Interviewer: The target is the NIF system FeS cluster assembly NifU N-terminal domain-containing protein from Elstera.

Target sequence: MLPYTAEIFQLSTEIPHLGHLPPPALTVTAVSPVCGSRITLSVRLAAGRVERFAWEVEACALGQASAALIGKRVVGWGATEINETAQVLETLLKSADPLPDAYDWLAPLIPARAVPQRHGSVLLPLRVFQKAF

Starting nanobody, numbered sequentially: QVQLVESGGGLVQAGGSLRLSCAASGSNIRIKSMGWYRQAPGKERELVAAIFFIGGETYYADSVKGRFTISRDNAKNTVYLQMNSLKPEDTAVYYCAAFIRGSDGEYWGQGTQVTVSS

In silico complex, binder last:
């Protein structure tokens, strides 16, 4: 079964904030060893929240779609929002439980349930932000 | 800067085959993915097939699954669309698009006409 949809492809073309920020931005890198996905994040935090960021995203199709969804929303989040979103996404990937209404924007990633080997790449955008806190 | 040049379009009878090529040129090309889109007169442009350069995944529109195959030649920075069992409904201008790593860059070819006669 092919989990890749037109929506996944379209999201992969819409990843925002591609690039890097100069110092004093923090630079962190996260990798997913299974498929070799890698995100390098440059981020500025203000009052414990994401103020600005740029990133380089090298990921499979599902990881790219995840980066698009997260990247469009993460400015203004603090550690609490990042960690809560990561938990919701882990639950989405590992169970058939209904997605909470507040997180319906994650629904395009439901097809990733069929490919457990790609879950690390799907979570990687949140993992890299977790490293910045 | 990236230039995309499509080739291989033309007129073919229904049931026939065509192979489209899209050659990407430019210095320091870092492509994430490439896709083939088509647009028939009076219709919106639609995604037909795509290939991701990391992971190698492919996508096909339902209307072309089993008939079209997308592939790439890493040595030549070229992707191909093999179109078999062509139908009149496949008649369109076919466009190649490339999406670049490390920037917002998307690049489009000028298109190649495919006409399938009954």
């Amino acid at each position: 079964m092919l989990p890749y949809t037109a929506e996944i492809f379209q999201l992969s073309t819409e990843i925002p904030h591609l690039g890097h920020l100069p110092p004093p931005a923090l630079t962190v890198t996260a990798v997913s060893p299974v498929c070799g996905s890698r995100i390098t994040l440059s981020v500025r935090l203000a009052a414990g929240r994401v103020e600005r960021f740029a990133w380089e995203v090298e990921a499979c199709a599902l990881g790219q779609a995840s980066a698009a969804l997260i990247g469009k929303r993460v400015v203004g989040w603090g550690a609490t929002e990042i960690n809560e979103t990561a938990q919701v996404l882990e639950t989405l990937l590992k169970s058939a439980d209904p997605l909470p209404d507040a997180y319906d924007w994650l629904a395009p990633l439901i097809p990733a349930r069929a490919v457990p080997q790609r879950h690390g790449s799907v979570l990687l955008p949140l993992r890299v932000f977790q490293k910045a806190f | 800067q990236v230039q995309l040049v499509e080739s291989g379009g033309g007129l073919v009878q229904a049931g026939g085959s065509l192979r489209l090529s899209c050659a990407a040129s430019g210095s320091n090309i870092r492509i994430k993915s490439m896709g083939w889109y088509r647009q028939a007169p009076g219709k919106e442009r639609e995604l037909v097939a795509a290939i991701f350069f990391i992971g190698g995944e492919t996508y096909y529109a339902d209307s072309v699954k089993g008939r079209f195959t997308i592939s790439r030649d890493n040595a030549k920075n070229t992707v191909y669309l093999q179109m078999n069992s062509l139908k009149p409904e496949d008649t369109a201008v076919y466009y190649c698009a490339a999406f670049i790593r490390g920037s917002d860059g998307e690049y489009w070819g000028q298109g190649t006409q495919v006409t399938v006669s009954s």

Designer: Every structure and binding effect here is a model's prediction, not a measurement.

Interviewer: What does the first trial, A50->D + Y59->F, do?

Designer: It is expected to hurt. In CDR2, A50 rests against target F9, and Y59 against target T5 and A6. The variant has no reliable pose. A charge beside a phenyl ring may be costly, but the lost tyrosine hydroxyl could also matter.

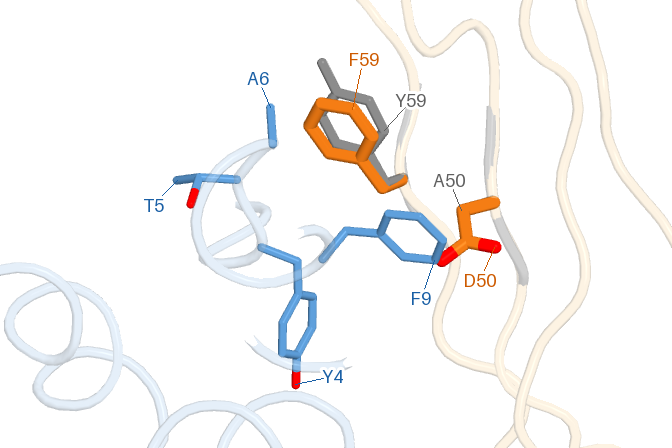
A50->D + Y59->F overlaid on the baseline pose near target Y4, T5, A6 and F9, with old side chains gray, new ones orange and target residues blue. Dashes in these pictures mark polar contacts in a single prediction; the text counts only contacts that most of the models share.

Interviewer: What about G35->D + E57->Y?

Designer: Predicted affinity is lower, and the binding position becomes uncertain. G35 in CDR1 only grazes target F9, while E57 in CDR2 touches target Y4 and forms a salt bridge with R118. Tyrosine cannot keep that charge pairing, though the added aspartate may share the blame.

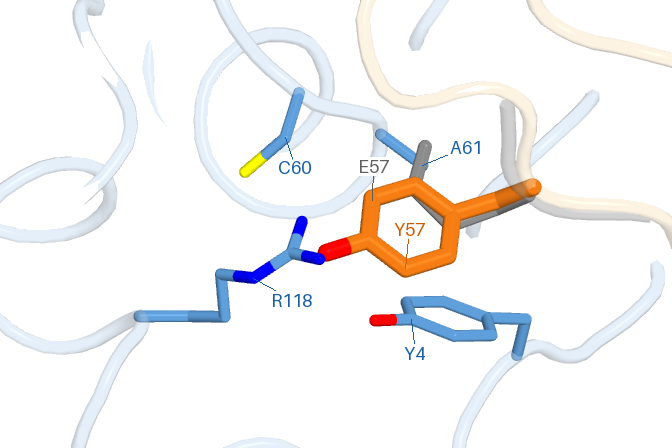
E57->Y overlaid on the baseline pose near target Y4, C60, A61 and R118.

Interviewer: And I54->V, in CDR2?

Designer: It is predicted to destabilize the complex. Isoleucine lies against target E58 and A59. Valine is just one carbon smaller, yet no dependable pose emerges, and the contacts don't explain why.

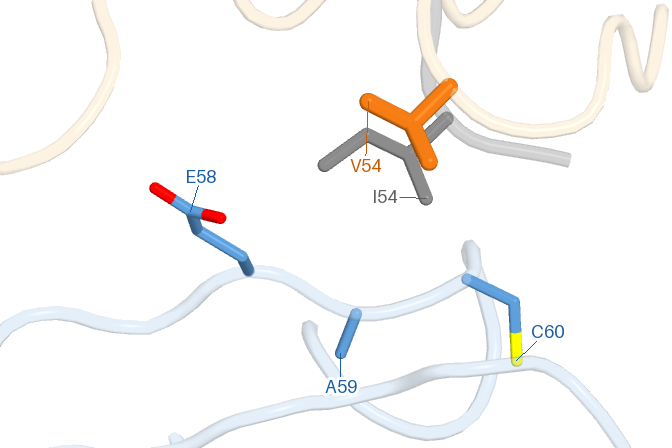
I54->V overlaid on the baseline pose near target E58, A59 and C60.

Interviewer: How does I54->R + F99->S fare?

Designer: The pair is expected to hurt, leaving the placement unresolved. A long, charged chain replaces the isoleucine beside target E58 and A59, and CDR3 loses the ring that covers target F9 and T13. Either could be responsible.

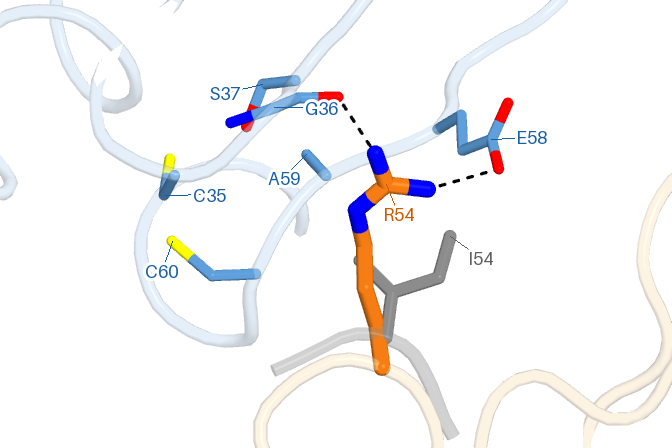
I54->R near target C35, G36, S37, E58, A59 and C60.

Interviewer: What happens with F52->Y + R101->V?

Designer: Predicted affinity is higher, so this becomes the baseline. In CDR2, tyrosine keeps phenylalanine's packing on target F9 and A61, gives up S12, and adds a hydrogen bond to the F9 backbone. In CDR3, V101 packs against target E58 where arginine formed a salt bridge. Binder K32 also reaches target Q64. The new hydrogen bond may contribute, but this trial cannot divide the credit.

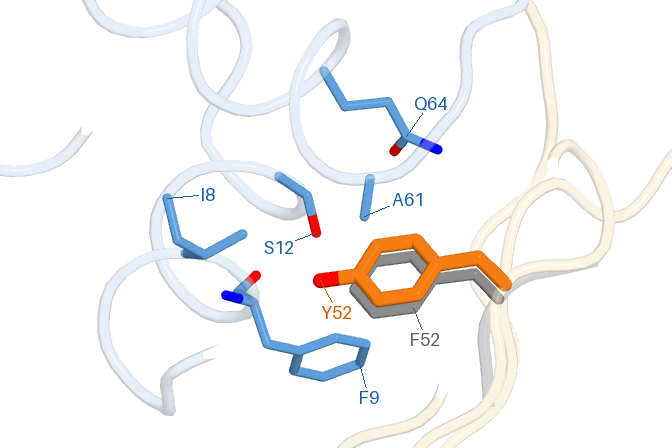
F52->Y among target I8, F9, S12, A61 and Q64.

Interviewer: From there, F99->I?

Designer: Predicted affinity is far lower, without a trustworthy pose. Isoleucine is still hydrophobic, so I infer that target F9 and T13 suit the broad, flat ring better than a branched chain.

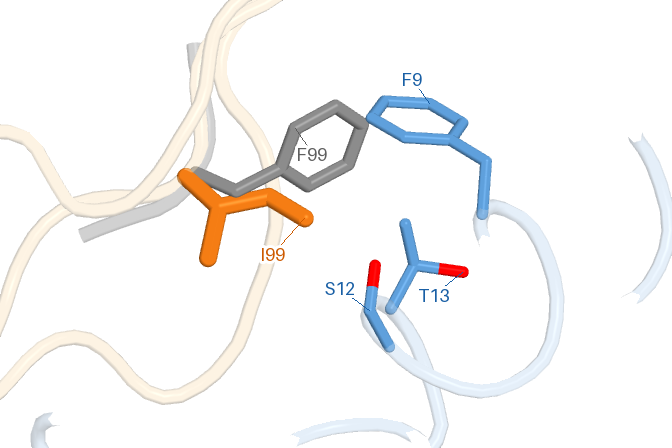
F99->I overlaid on the baseline pose near target F9, S12 and T13.

Interviewer: What about R30->H, in CDR1?

Designer: It is predicted to destabilize the complex greatly, and no clear pose remains. In the baseline, arginine forms salt bridges with target E56 and E58. Histidine is shorter and mostly neutral, so it probably cannot serve that acidic patch.

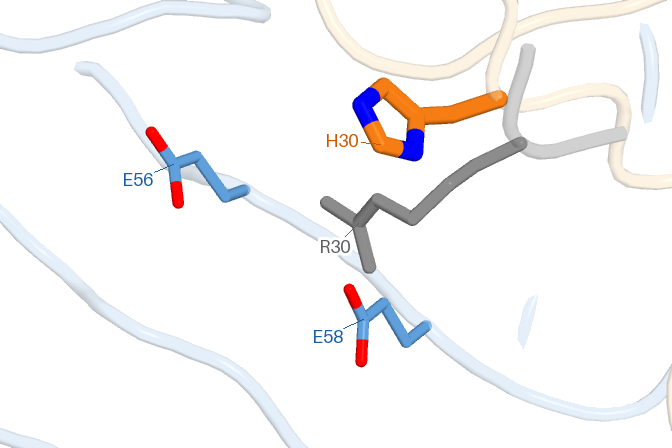
R30->H beside target E56 and E58.

Interviewer: And A50->V?

Designer: That is expected to hurt badly. Alanine's methyl group meets target F9, and with valine the model finds no convincing arrangement. Since the aspartate variant also lost its pose, space here may be tight.

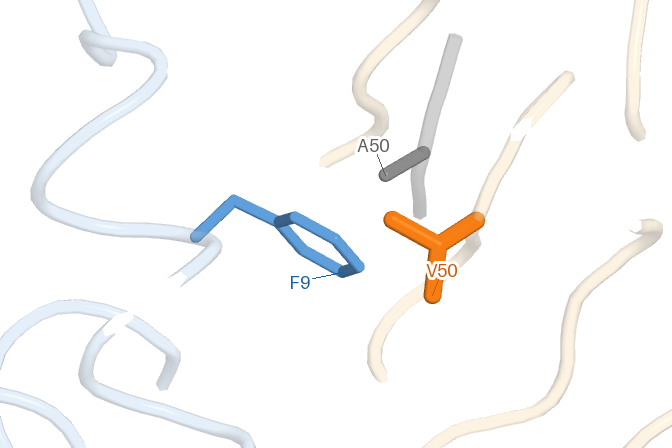
A50->V beside target F9.

Interviewer: What does Y52->L + I54->V do?

Designer: Predicted affinity falls sharply, and the pose is uncertain. Leucine lacks the ring that packs on target F9 and A61 and the hydroxyl that bonds to the backbone. Valine also trims the side chain beside target E58 and A59, so neither effect is isolated.

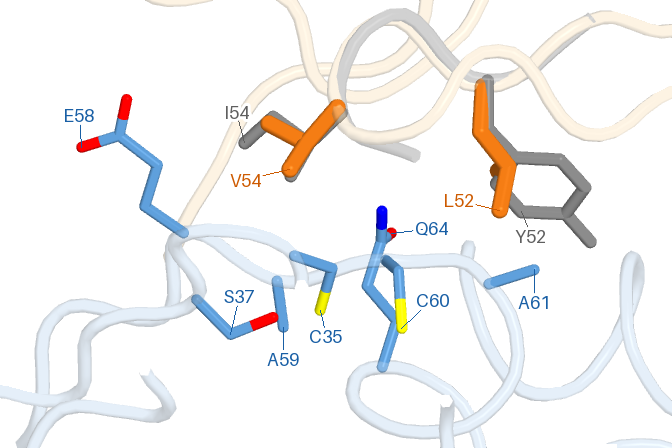
Y52->L + I54->V overlaid on the baseline pose near target C35, S37, E58, A59, C60, A61 and Q64.

Interviewer: And I54->V alone, on the current baseline?

Designer: It is predicted to stabilize the complex greatly, and is carried forward. Valine keeps target E58 and A59 and adds C60. Binder K32 gains packing on target I15 and a backbone hydrogen bond to Q64, while V101 pairs backbone to backbone with target V57.

This same substitution was expected to hurt the starting design. Perhaps the smaller side chain lets the loops settle closer only once Y52 and V101 are present. It also points to leucine as the problem in the previous trial.

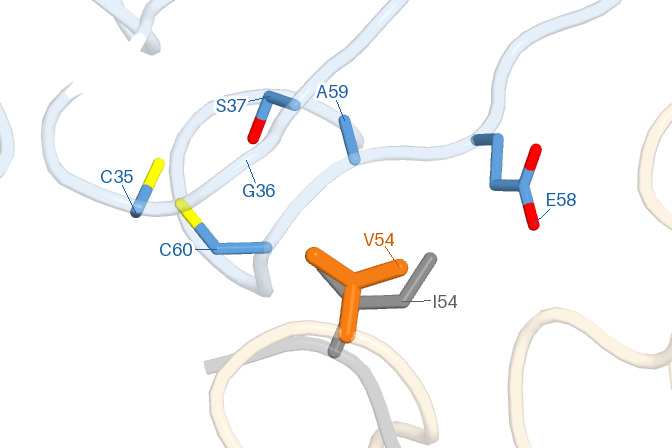
I54->V near target C35, G36, S37, E58, A59 and C60.

Interviewer: What about the reversal, Y52->F?

Designer: Predicted affinity is much lower. The ring still packs on target F9 and A61, and adds S12 and Q64, but the hydrogen bond to the F9 backbone disappears. Binder K32 loses its I15 contact and backbone bond to Q64, and V101 leaves target E56. Only a hydroxyl differs, so it seems to hold the wider interface in register.

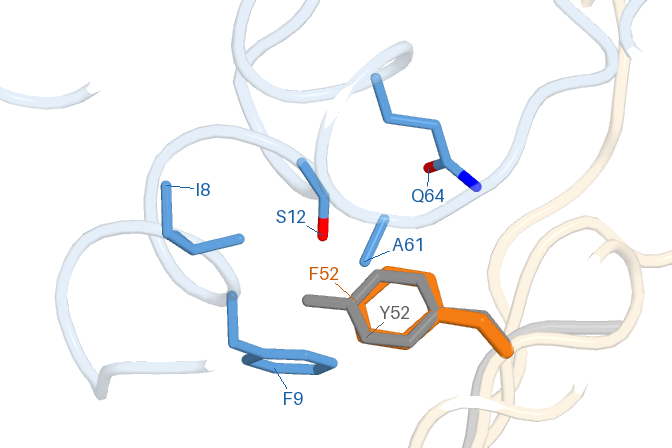
Y52->F among target I8, F9, S12, A61 and Q64.

Interviewer: How about Y52->W + V101->I?

Designer: Together they are expected to hurt considerably. Tryptophan spreads onto target Y4 and I8 and hydrogen-bonds to S12, but loses the F9 backbone bond. I101 keeps only target E58, dropping E56 and the V57 pairing. Binder S33 and L47 gain packing, but K32 loses its I15 contact and backbone bond to Q64, and G102 its backbone bond to target G19. Extra bulk apparently cannot replace that network, whichever substitution disrupts it.

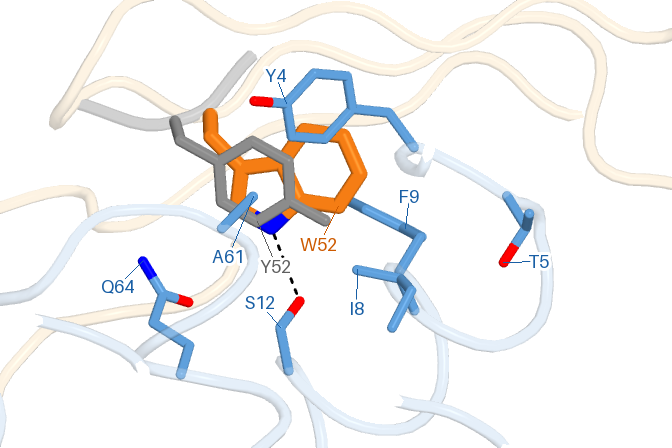
Y52->W among target Y4, T5, I8, F9, S12, A61 and Q64.

Interviewer: What comes of K32->R + D104->E?

Designer: The pair is expected to help, and joins the baseline. In CDR1, arginine preserves lysine's bond to the target S12 backbone and its contacts with I15 and Q64, adding another hydrogen bond to Q64. In CDR3, aspartate only brushed target L18, whereas glutamate packs on P16 and L18 and bonds to the H17 and L18 backbone. Both keep their charge and reach farther, so either may supply the gain.

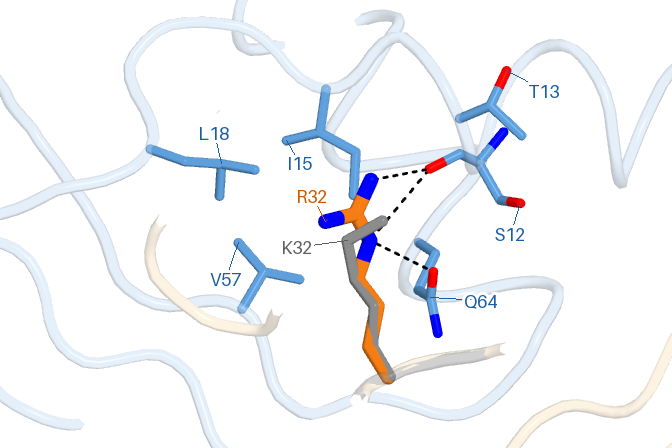
K32->R near target S12, T13, I15, L18, V57 and Q64.

Interviewer: And V54->L + Y59->V?

Designer: Predicted affinity is essentially unchanged, so the baseline stays. Leucine keeps target A59 and trades E58 and C60 for S37. Binder V59 only skims the T5 and A6 surface that tyrosine covered, while Y52 picks up target S12 and Q64. The gains and losses may cancel.

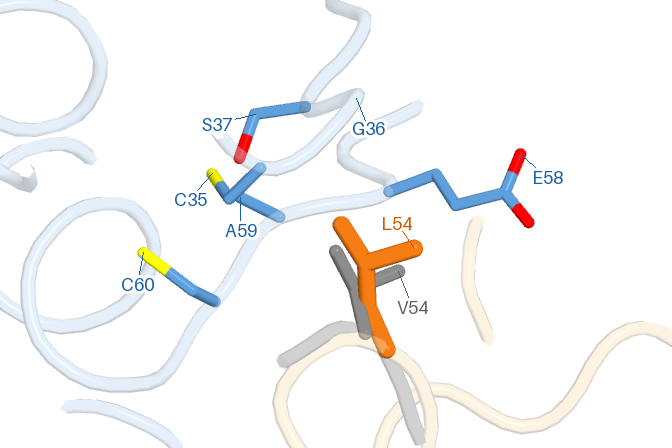
V54->L near target C35, G36, S37, E58, A59 and C60.

Interviewer: What does R32->I do?

Designer: It is predicted to destabilize the complex severely. Isoleucine still touches target Q64, but the hydrogen bonds to S12 and Q64 and the packing on I15 vanish. The nanobody shifts: A50 leaves target F9, Y52 loses its backbone bond there, and Y59 leaves T5. A long hydrogen-bond donor at position 32 seems to anchor the pose.

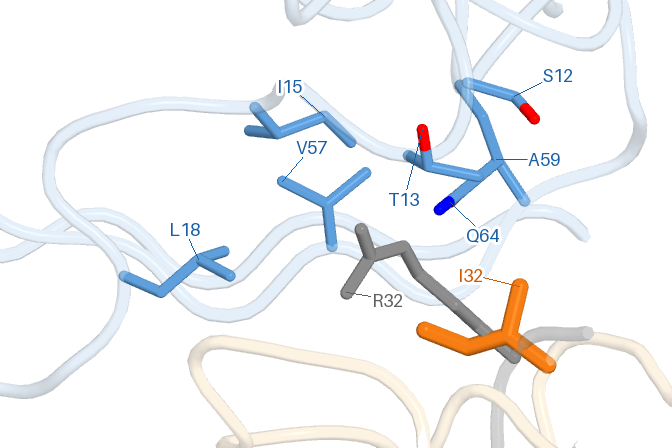
R32->I near target S12, T13, I15, L18, V57, A59 and Q64.

Interviewer: Which design is best overall?

Designer: The one carrying K32->R + F52->Y + I54->V + R101->V + D104->E. Its predicted affinity is far higher than the start's, and its modelled interface is confident.

Final sequence: QVQLVESGGGLVQAGGSLRLSCAASGSNIRIRSMGWYRQAPGKERELVAAIYFVGGETYYADSVKGRFTISRDNAKNTVYLQMNSLKPEDTAVYYCAAFIVGSEGEYWGQGTQVTVSS

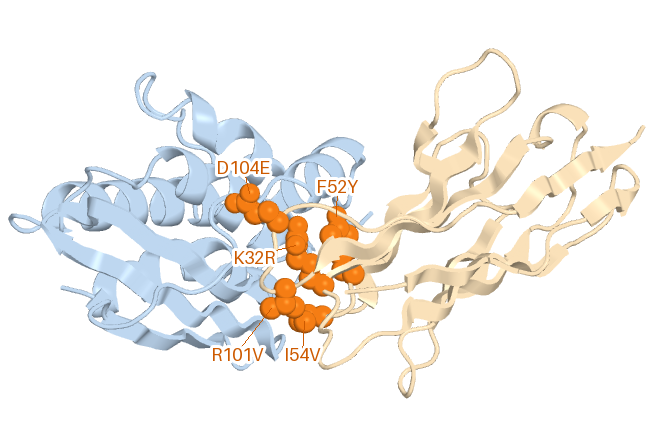
The final complex, with the target pale blue, the binder pale orange and the side chains that differ from the start as orange spheres.

Interviewer: What does this target want from a binder?

Designer: The predictions favor surrounding target F9 with framework L47, a small A50, an aromatic F99, and Y52, whose hydroxyl reaches the backbone. They favor R30 against target E56 and E58, and a long donor such as R32 at target S12 and Q64. With Y52 and V101 present, a compact V54 suits target E58 through C60.

Binder E57 pairs with target R118, V101 with the V57 backbone, and E104 with the H17 and L18 backbone, though none was tested alone. Binder Y59 looks more negotiable.

The predictions argue against enlarging position 50, removing the ring at 99 or the hydroxyl at 52, and replacing the long, positive side chains at 30 and 32 with short, neutral ones.